# Nanobody substitutions against a bacterial leucine–tRNA ligase

The binder covered a surface of strands and adjoining helical residues on leucine–tRNA ligase from a Gammaproteobacteria bacterium, where charged, polar and hydrophobic side chains lay close together. Every structure and binding outcome here was computed, and none was measured.

The target sequence, possibly a single domain of the enzyme: MWNQLGNQNIIIDVEWPEADESLLEKKSIEIAIQINGKLRGQITVDSNLPQIEIEKIAKEQENIRKYIEGKDTKKIIYIDKKLLNFVI

The starting nanobody (VHH): EVQLVESGGGLVQPGGSLRLSCAASGYSVSGLDVGWYRQAPGKGREFVAAIDTDGETTYADSVKGRFTISRDNSKNTVYLQMNSLRAEDTAVYYCAAMSPDRPGVRYWGQGTQVTVSS

Modelled complex:
Amino acid sequence: MWNQLGNQNIIIDVEWPEADESLLEKKSIEIAIQINGKLRGQITVDSNLPQIEIEKIAKEQENIRKYIEGKDTKKIIYIDKKLLNFVI
Amino acid sequence: EVQLVESGGGLVQPGGSLRLSCAASGYSVSGLDVGWYRQAPGKGREFVAAIDTDGETTYADSVKGRFTISRDNSKNTVYLQMNSLRAEDTAVYYCAAMSPDRPGVRYWGQGTQVTVSS
């Protein structure tokens, strides 16, 4: 395996200016999930989903659901396409 | 600037073990939420485990009981001990950190390959 720079042979995405057209609709994005400001997981969702749908998907994750189930969520902090924080 | 370097990947037989390291520089790991993620060919990158600034750990269901995340502040390093490895664990493993001061901004390492093959 390659090992000279810690890079892999399939590394055409590093600093290469990919034209947006080749990835015109990034179909999914990775959103970090926090509970009370502490990282508890991550979900991969369609980049076009509204916040309410992203919240719904996050709450269905077992490693998230166990913290939220049976508790009132005081507020939800969403940083667009990056982070969803449930304050309980 | 936070920089992360993963190491410890390699080829291992099913049932074997590996220990990955995520060495940080430019910031103290005790002040970061650090997670491990993995990406198998043709799949999206998935969450594996995290350790927060208080030392509380979280695991994806698929690795719970087999993987252990830990932190050594004196070496500014986070570890992922992987036991009972299976072919489905084959992936590039990345560590990433997030500072409470910059929510949503993640600093990624370059990745280390783990291959589980008989």

Numbering is sequential along each chain and follows no antibody scheme. Residues belong to the binder unless marked as the target's. Initially, CDR1 and CDR2 met target K38, L39 and R40, while the framework and R106 of CDR3 reached target E30 and Q42. Each mutant was made from the current lead, beginning with the starting design.

Mutant 1. Between the starting design and A50→W, the better predicted binder was the starting design. A50, in CDR2, had rested against target L39, and the mutant could not be placed reliably. The indole ring was probably too large for that space.

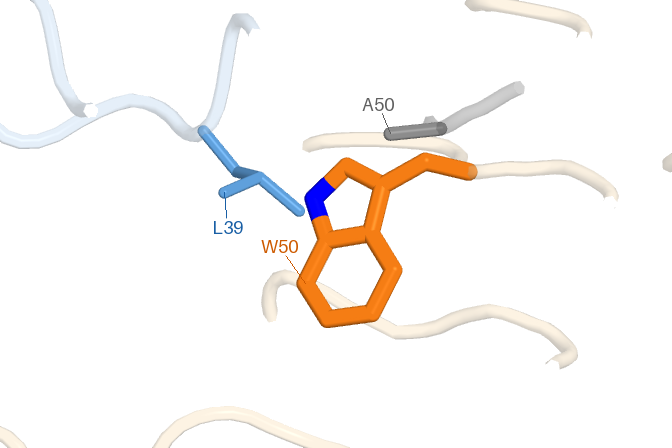
A50→W beside target L39, with the old side chain gray, the new one orange and the target blue. Only one of the repeated predictions is pictured each time, with dashes for its possible hydrogen bonds; the discussion ignores those that don't recur across predictions.

Mutant 2. D33→G with G104→P weakened predicted binding. D33, in CDR1, had packed against target L39 and hydrogen-bonded to its backbone, while G104, in CDR3, grazed target I79, K82 and L83. No dependable complex emerged, and either the missing aspartate or a stiffened CDR3 could have been responsible.

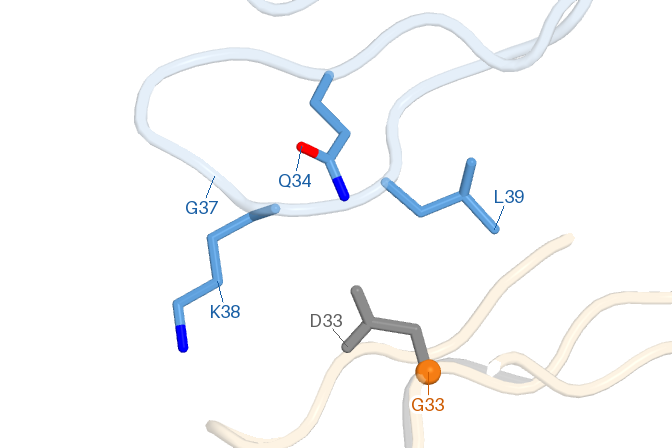
D33→G, laid onto the earlier pose, with target Q34, G37, K38 and L39.

Mutant 3. All told, Y59→S was predicted to bind more strongly, and it became the current lead. This CDR2 position only brushed target N63 with either side chain, but framework F47 gained packing against target R40 and N63. Removing the ring may have let the neighbouring surface settle closer.

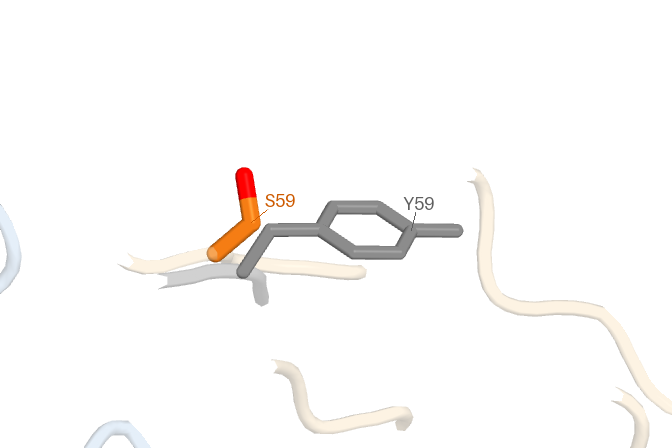
Y59→S, with no target residue near enough to draw.

Mutant 4. The computed affinity of G104→R came out far behind that of the current lead. Glycine had lightly touched target K82 and L83, and the mutant's position was uncertain. Arginine may have crowded this spot or disturbed a loop shape that needed glycine.

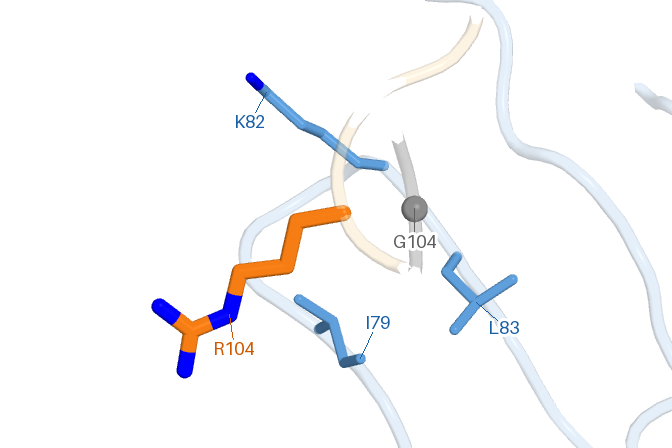
G104→R with target I79, K82 and L83.

Mutant 5. D101→G with R106→L, both in CDR3, made for a much worse predicted binder. D101 had no lasting contact, whereas R106 had packed against target A32 and hydrogen-bonded to target Q42 and the E30 backbone. No reliable pose remained. A leucine side chain cannot make those bonds, although D101→G may also have contributed.

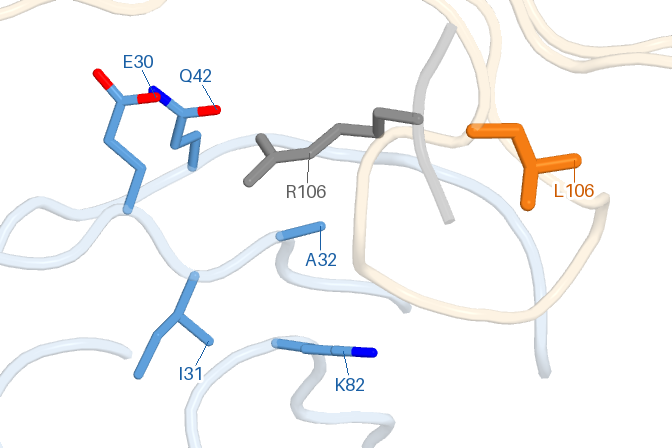
R106→L, laid onto the earlier pose, with target E30, I31, A32, Q42 and K82.

Mutant 6. Of the current lead and R106→Y, the lead was by far the better modelled binder. Replacing the arginine alone was enough to leave the complex poorly defined. Its flexible reach and hydrogen-bond donors probably suited target E30 and Q42 in a way that a rigid phenol could not.

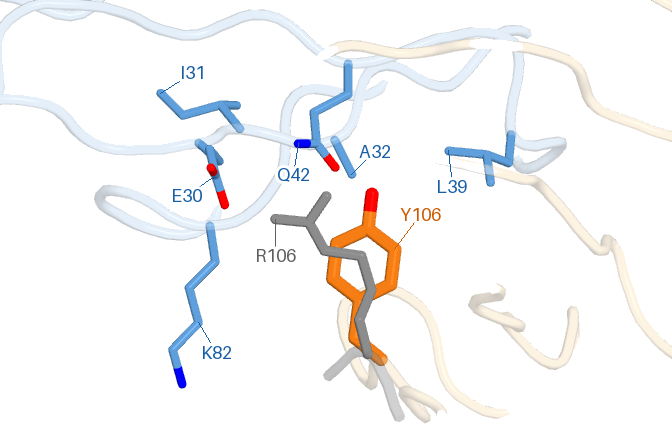
R106→Y amid target residues including E30, A32 and Q42.

Mutant 7. S99→R strengthened predicted binding and joined Y59→S in the current lead. Neither side chain at this CDR3 position touched the target steadily. Elsewhere, T58 gained a hydrogen bond to the target R40 backbone and packing against target Y67, P103 settled on target I79, and F47 left target N63. Any benefit seemed indirect, and the contacts did not show how arginine produced it.

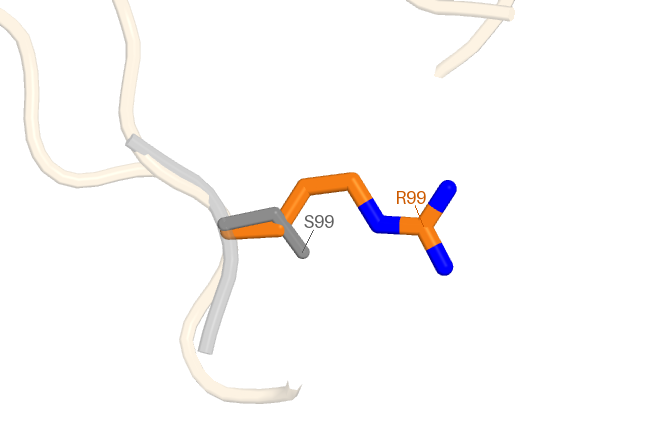
S99→R, with no target residue within drawing range.

Mutant 8. Overall, D33→N with T57→K was expected to bind far more weakly. D33 had held target L39, and T57, in CDR2, had skimmed target Y67. The mutant had no trustworthy placement. Both substitutions made the binder more positive near target K38 and R40, a plausible penalty that could not be assigned to either alone.

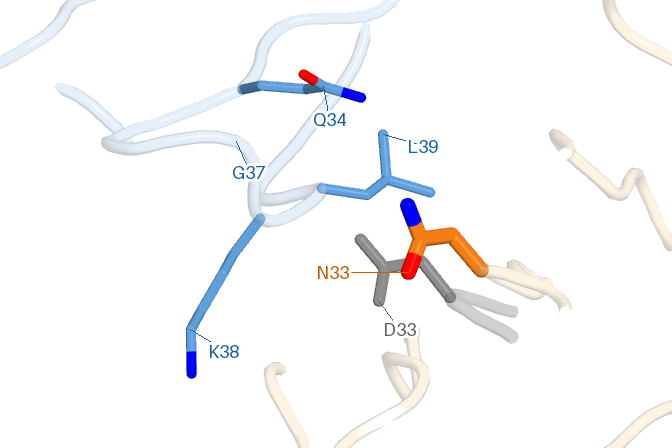
D33→N with target Q34, G37, K38 and L39.

Mutant 9. Set against the current lead, E56→M fell far behind in predicted affinity. E56, in CDR2, had packed against target R40 and Y67, forming a salt bridge with the first and a hydrogen bond with the second. Methionine offered similar length without the carboxylate, probably the reason no convincing complex appeared.

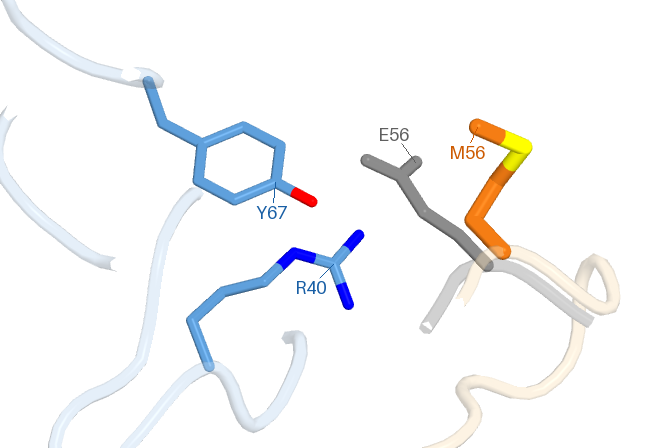
E56→M with target R40 and Y67.

Mutant 10. G104→E gave a much poorer computed binder. Glycine had lain at the edge of target I79, K82 and L83, and the mutant found no clear orientation. Since both charges had now fared badly here, size or backbone freedom seemed more important than charge.

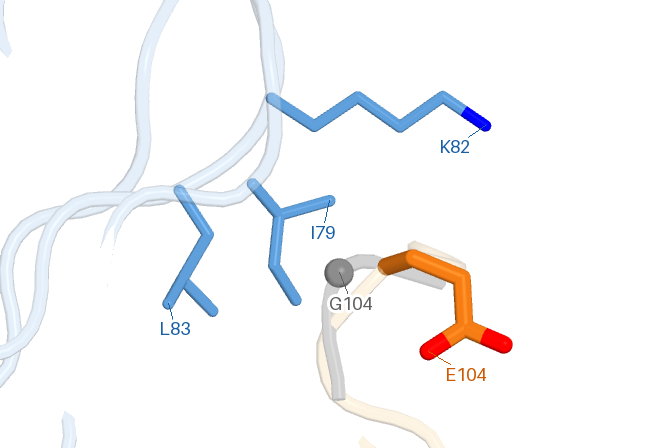
G104→E with target I79, K82 and L83.

Mutant 11. Between G35→Y and the current lead, the prediction heavily favored the lead. G35, in CDR1, had just reached target L39, and the mutant could not be seated with confidence. An aromatic ring there may have held the surfaces apart.

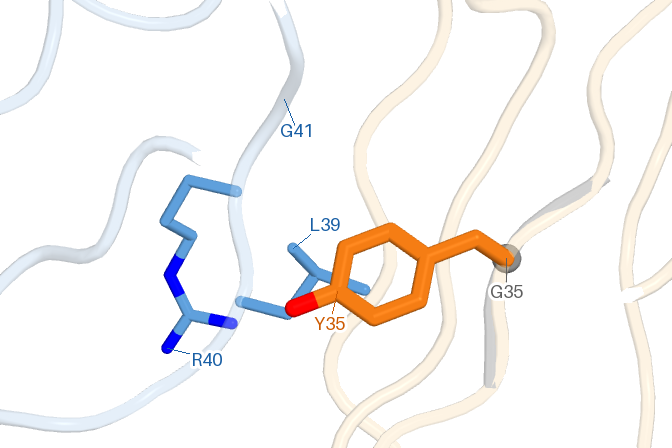
G35→Y, laid onto the earlier pose, with target L39, R40 and G41.

Mutant 12. D33→N with S59→G greatly weakened modelled binding. D33 had bonded to the target L39 backbone and S59 had grazed target N63, but the new contacts were undetermined. Suspicion fell on D33→N, shared with mutant 8, although it was never tested alone and glycine may have loosened CDR2.

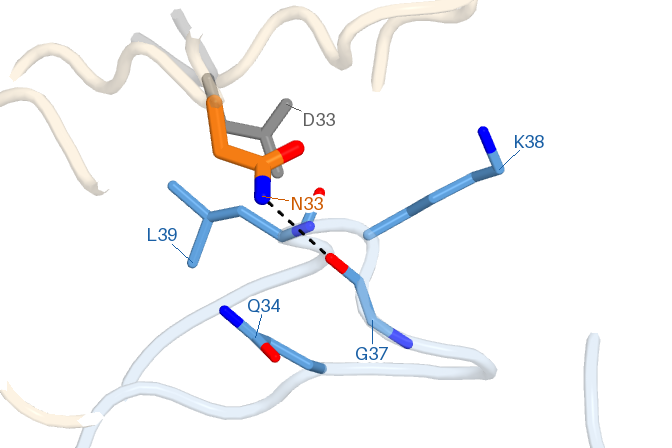
D33→N in this mutant, near target Q34, G37, K38 and L39.

Mutant 13. A50→Q was predicted to bind much more weakly. Alanine's packing against target L39 gave way to an uncertain pose. Together with the tryptophan result, this suggested room for only a small side chain.

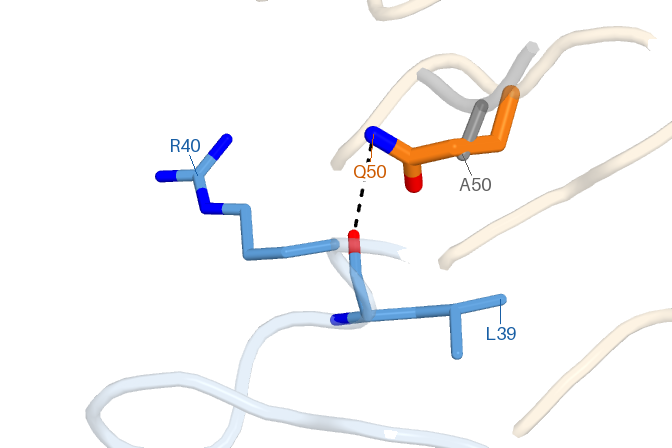
A50→Q with target L39 and R40.

Mutant 14. The expected affinity of G35→E trailed the current lead's by a wide margin. As with tyrosine, no credible arrangement replaced glycine's light contact with target L39. The likeliest common cause was added bulk.

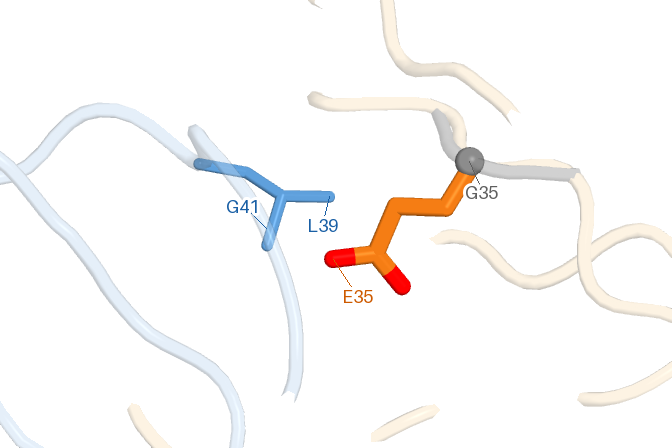
G35→E, laid onto the earlier pose, with target L39 and G41.

Mutant 15. T53→F with D54→N made for a far worse predicted binder. Both CDR2 residues had engaged target K38, T53 through a hydrogen bond and D54 through a salt bridge. The mutant lacked a dependable pose. Losing the hydroxyl and the charge probably left that lysine poorly partnered, though their shares could not be separated.

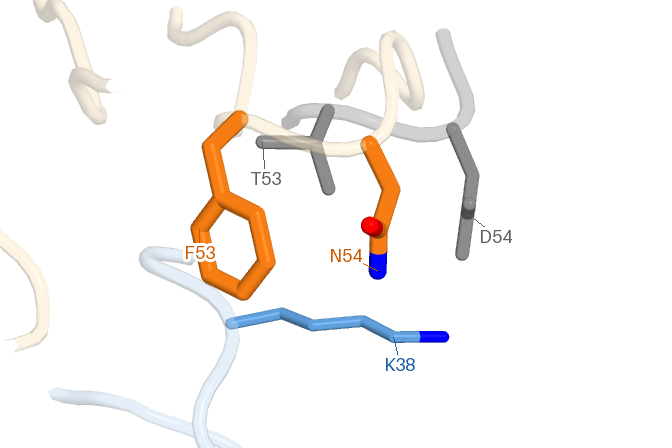
T53→F and D54→N with target K38.

Mutant 16. Of the current lead and the mutant carrying T58→D and R102→I, the better predicted binder was the mutant, and both substitutions were kept. In CDR2, D58 retained threonine's packing against target R40 and Y67. It traded the hydrogen bond to the target R40 backbone for hydrogen bonds to target N63 and Y67 and a salt bridge with target K66. Position 102, in CDR3, made no steady contact before or after. Elsewhere, E56 gained a salt bridge with target K38, the backbone hydrogen bond of R45 moved from target T44 to Q42, and D52 bonded to the target L39 backbone as D33 lost its contacts there. The new carboxylate offered the most visible explanation, but it was not tested alone.

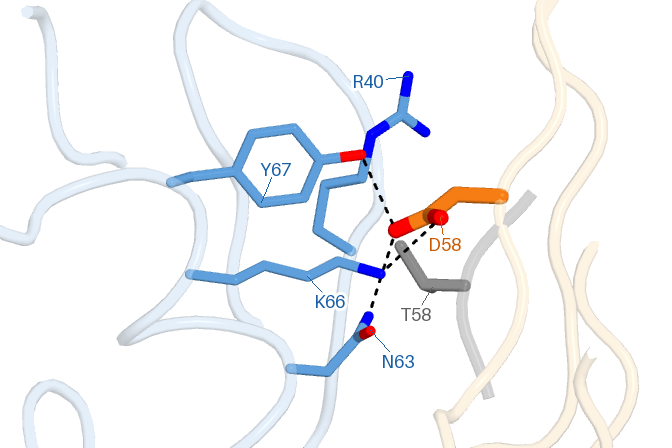
T58→D with target R40, N63, K66 and Y67.

Mutant 17. T57→S with R106→V sharply weakened computed binding. T57 had only brushed target R40, while R106 had lain against target A32 and hydrogen-bonded to target Q42. The mutant could not be positioned reliably. Valine's short, nonpolar side chain fitted the earlier losses on replacing R106, though an effect of serine was not excluded.

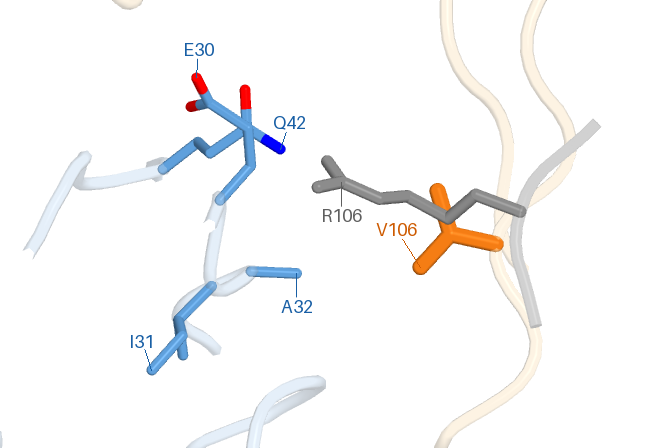
R106→V with target E30, I31, A32 and Q42.

Mutant 18. All told, P103→F was modelled as binding far more weakly. Phenylalanine still packed against target I79. F47 regained target N63, and D52 gained a salt bridge with target K38 but lost its bond to the target L39 backbone. These contacts did not explain so large a drop. Proline may have helped hold CDR3 in shape.

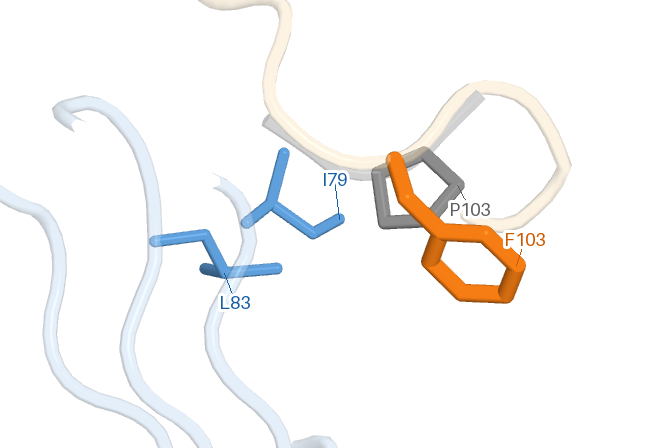
P103→F with target I79 and L83.

Mutant 19. The predicted affinity of S59→N came out about even with the current lead's, so serine stayed. Glancing contacts with target N63 and K66 gave way to a backbone hydrogen bond with target K66, and binder K64 no longer sat near that like charge. Neither change brought a clear advantage.

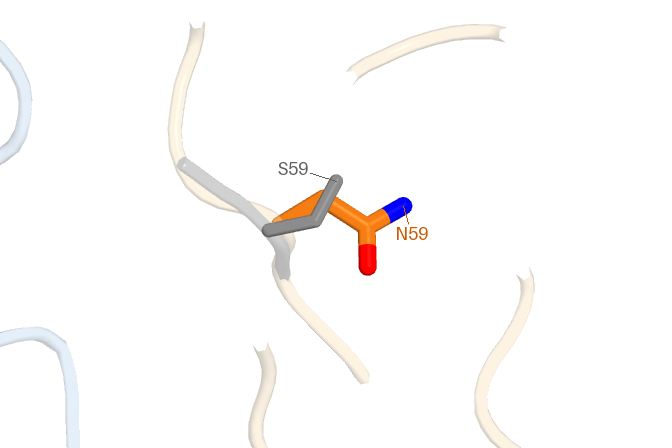
S59→N, with no target residue close enough to show.

The best design overall was mutant 16, which carried T58→D, Y59→S, S99→R and R102→I. It was predicted to bind far better than the starting design, with a confidently modelled interface.

Its sequence: EVQLVESGGGLVQPGGSLRLSCAASGYSVSGLDVGWYRQAPGKGREFVAAIDTDGETDSADSVKGRFTISRDNSKNTVYLQMNSLRAEDTAVYYCAAMRPDIPGVRYWGQGTQVTVSS

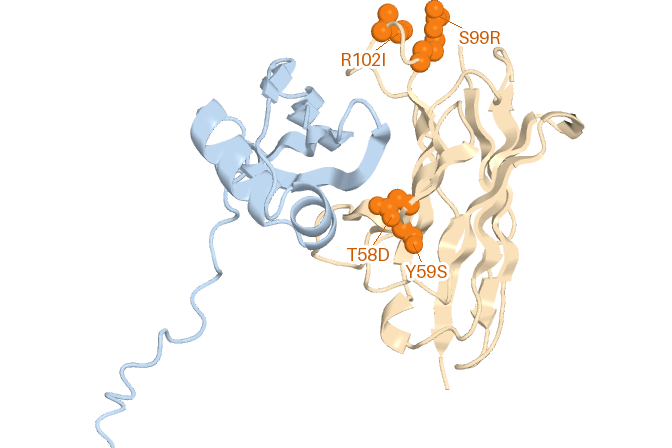
The whole final complex, with the target pale blue, the binder pale orange and side chains differing from the start as orange spheres.

The predictions favored an acidic CDR2 against the target's basic residues, with D52, D54 and E56 around target K38 and R40, and D58 reaching target N63, K66 and Y67. Framework Y37, R45 and F47 supplied aromatic packing along target R40 to Q42 and a salt bridge with target E30, although they were never varied. In CDR3, the preferred residues were proline at 103, against target I79, and arginine at 106, against target A32 and Q42, while M98 covered target L83. Serine or asparagine suited position 59, and arginine suited 99 without steady contact. The predictions argued against enlarging G35 or A50 beside target L39, replacing G104 or R106, and removing acidic partners from target K38 and R40.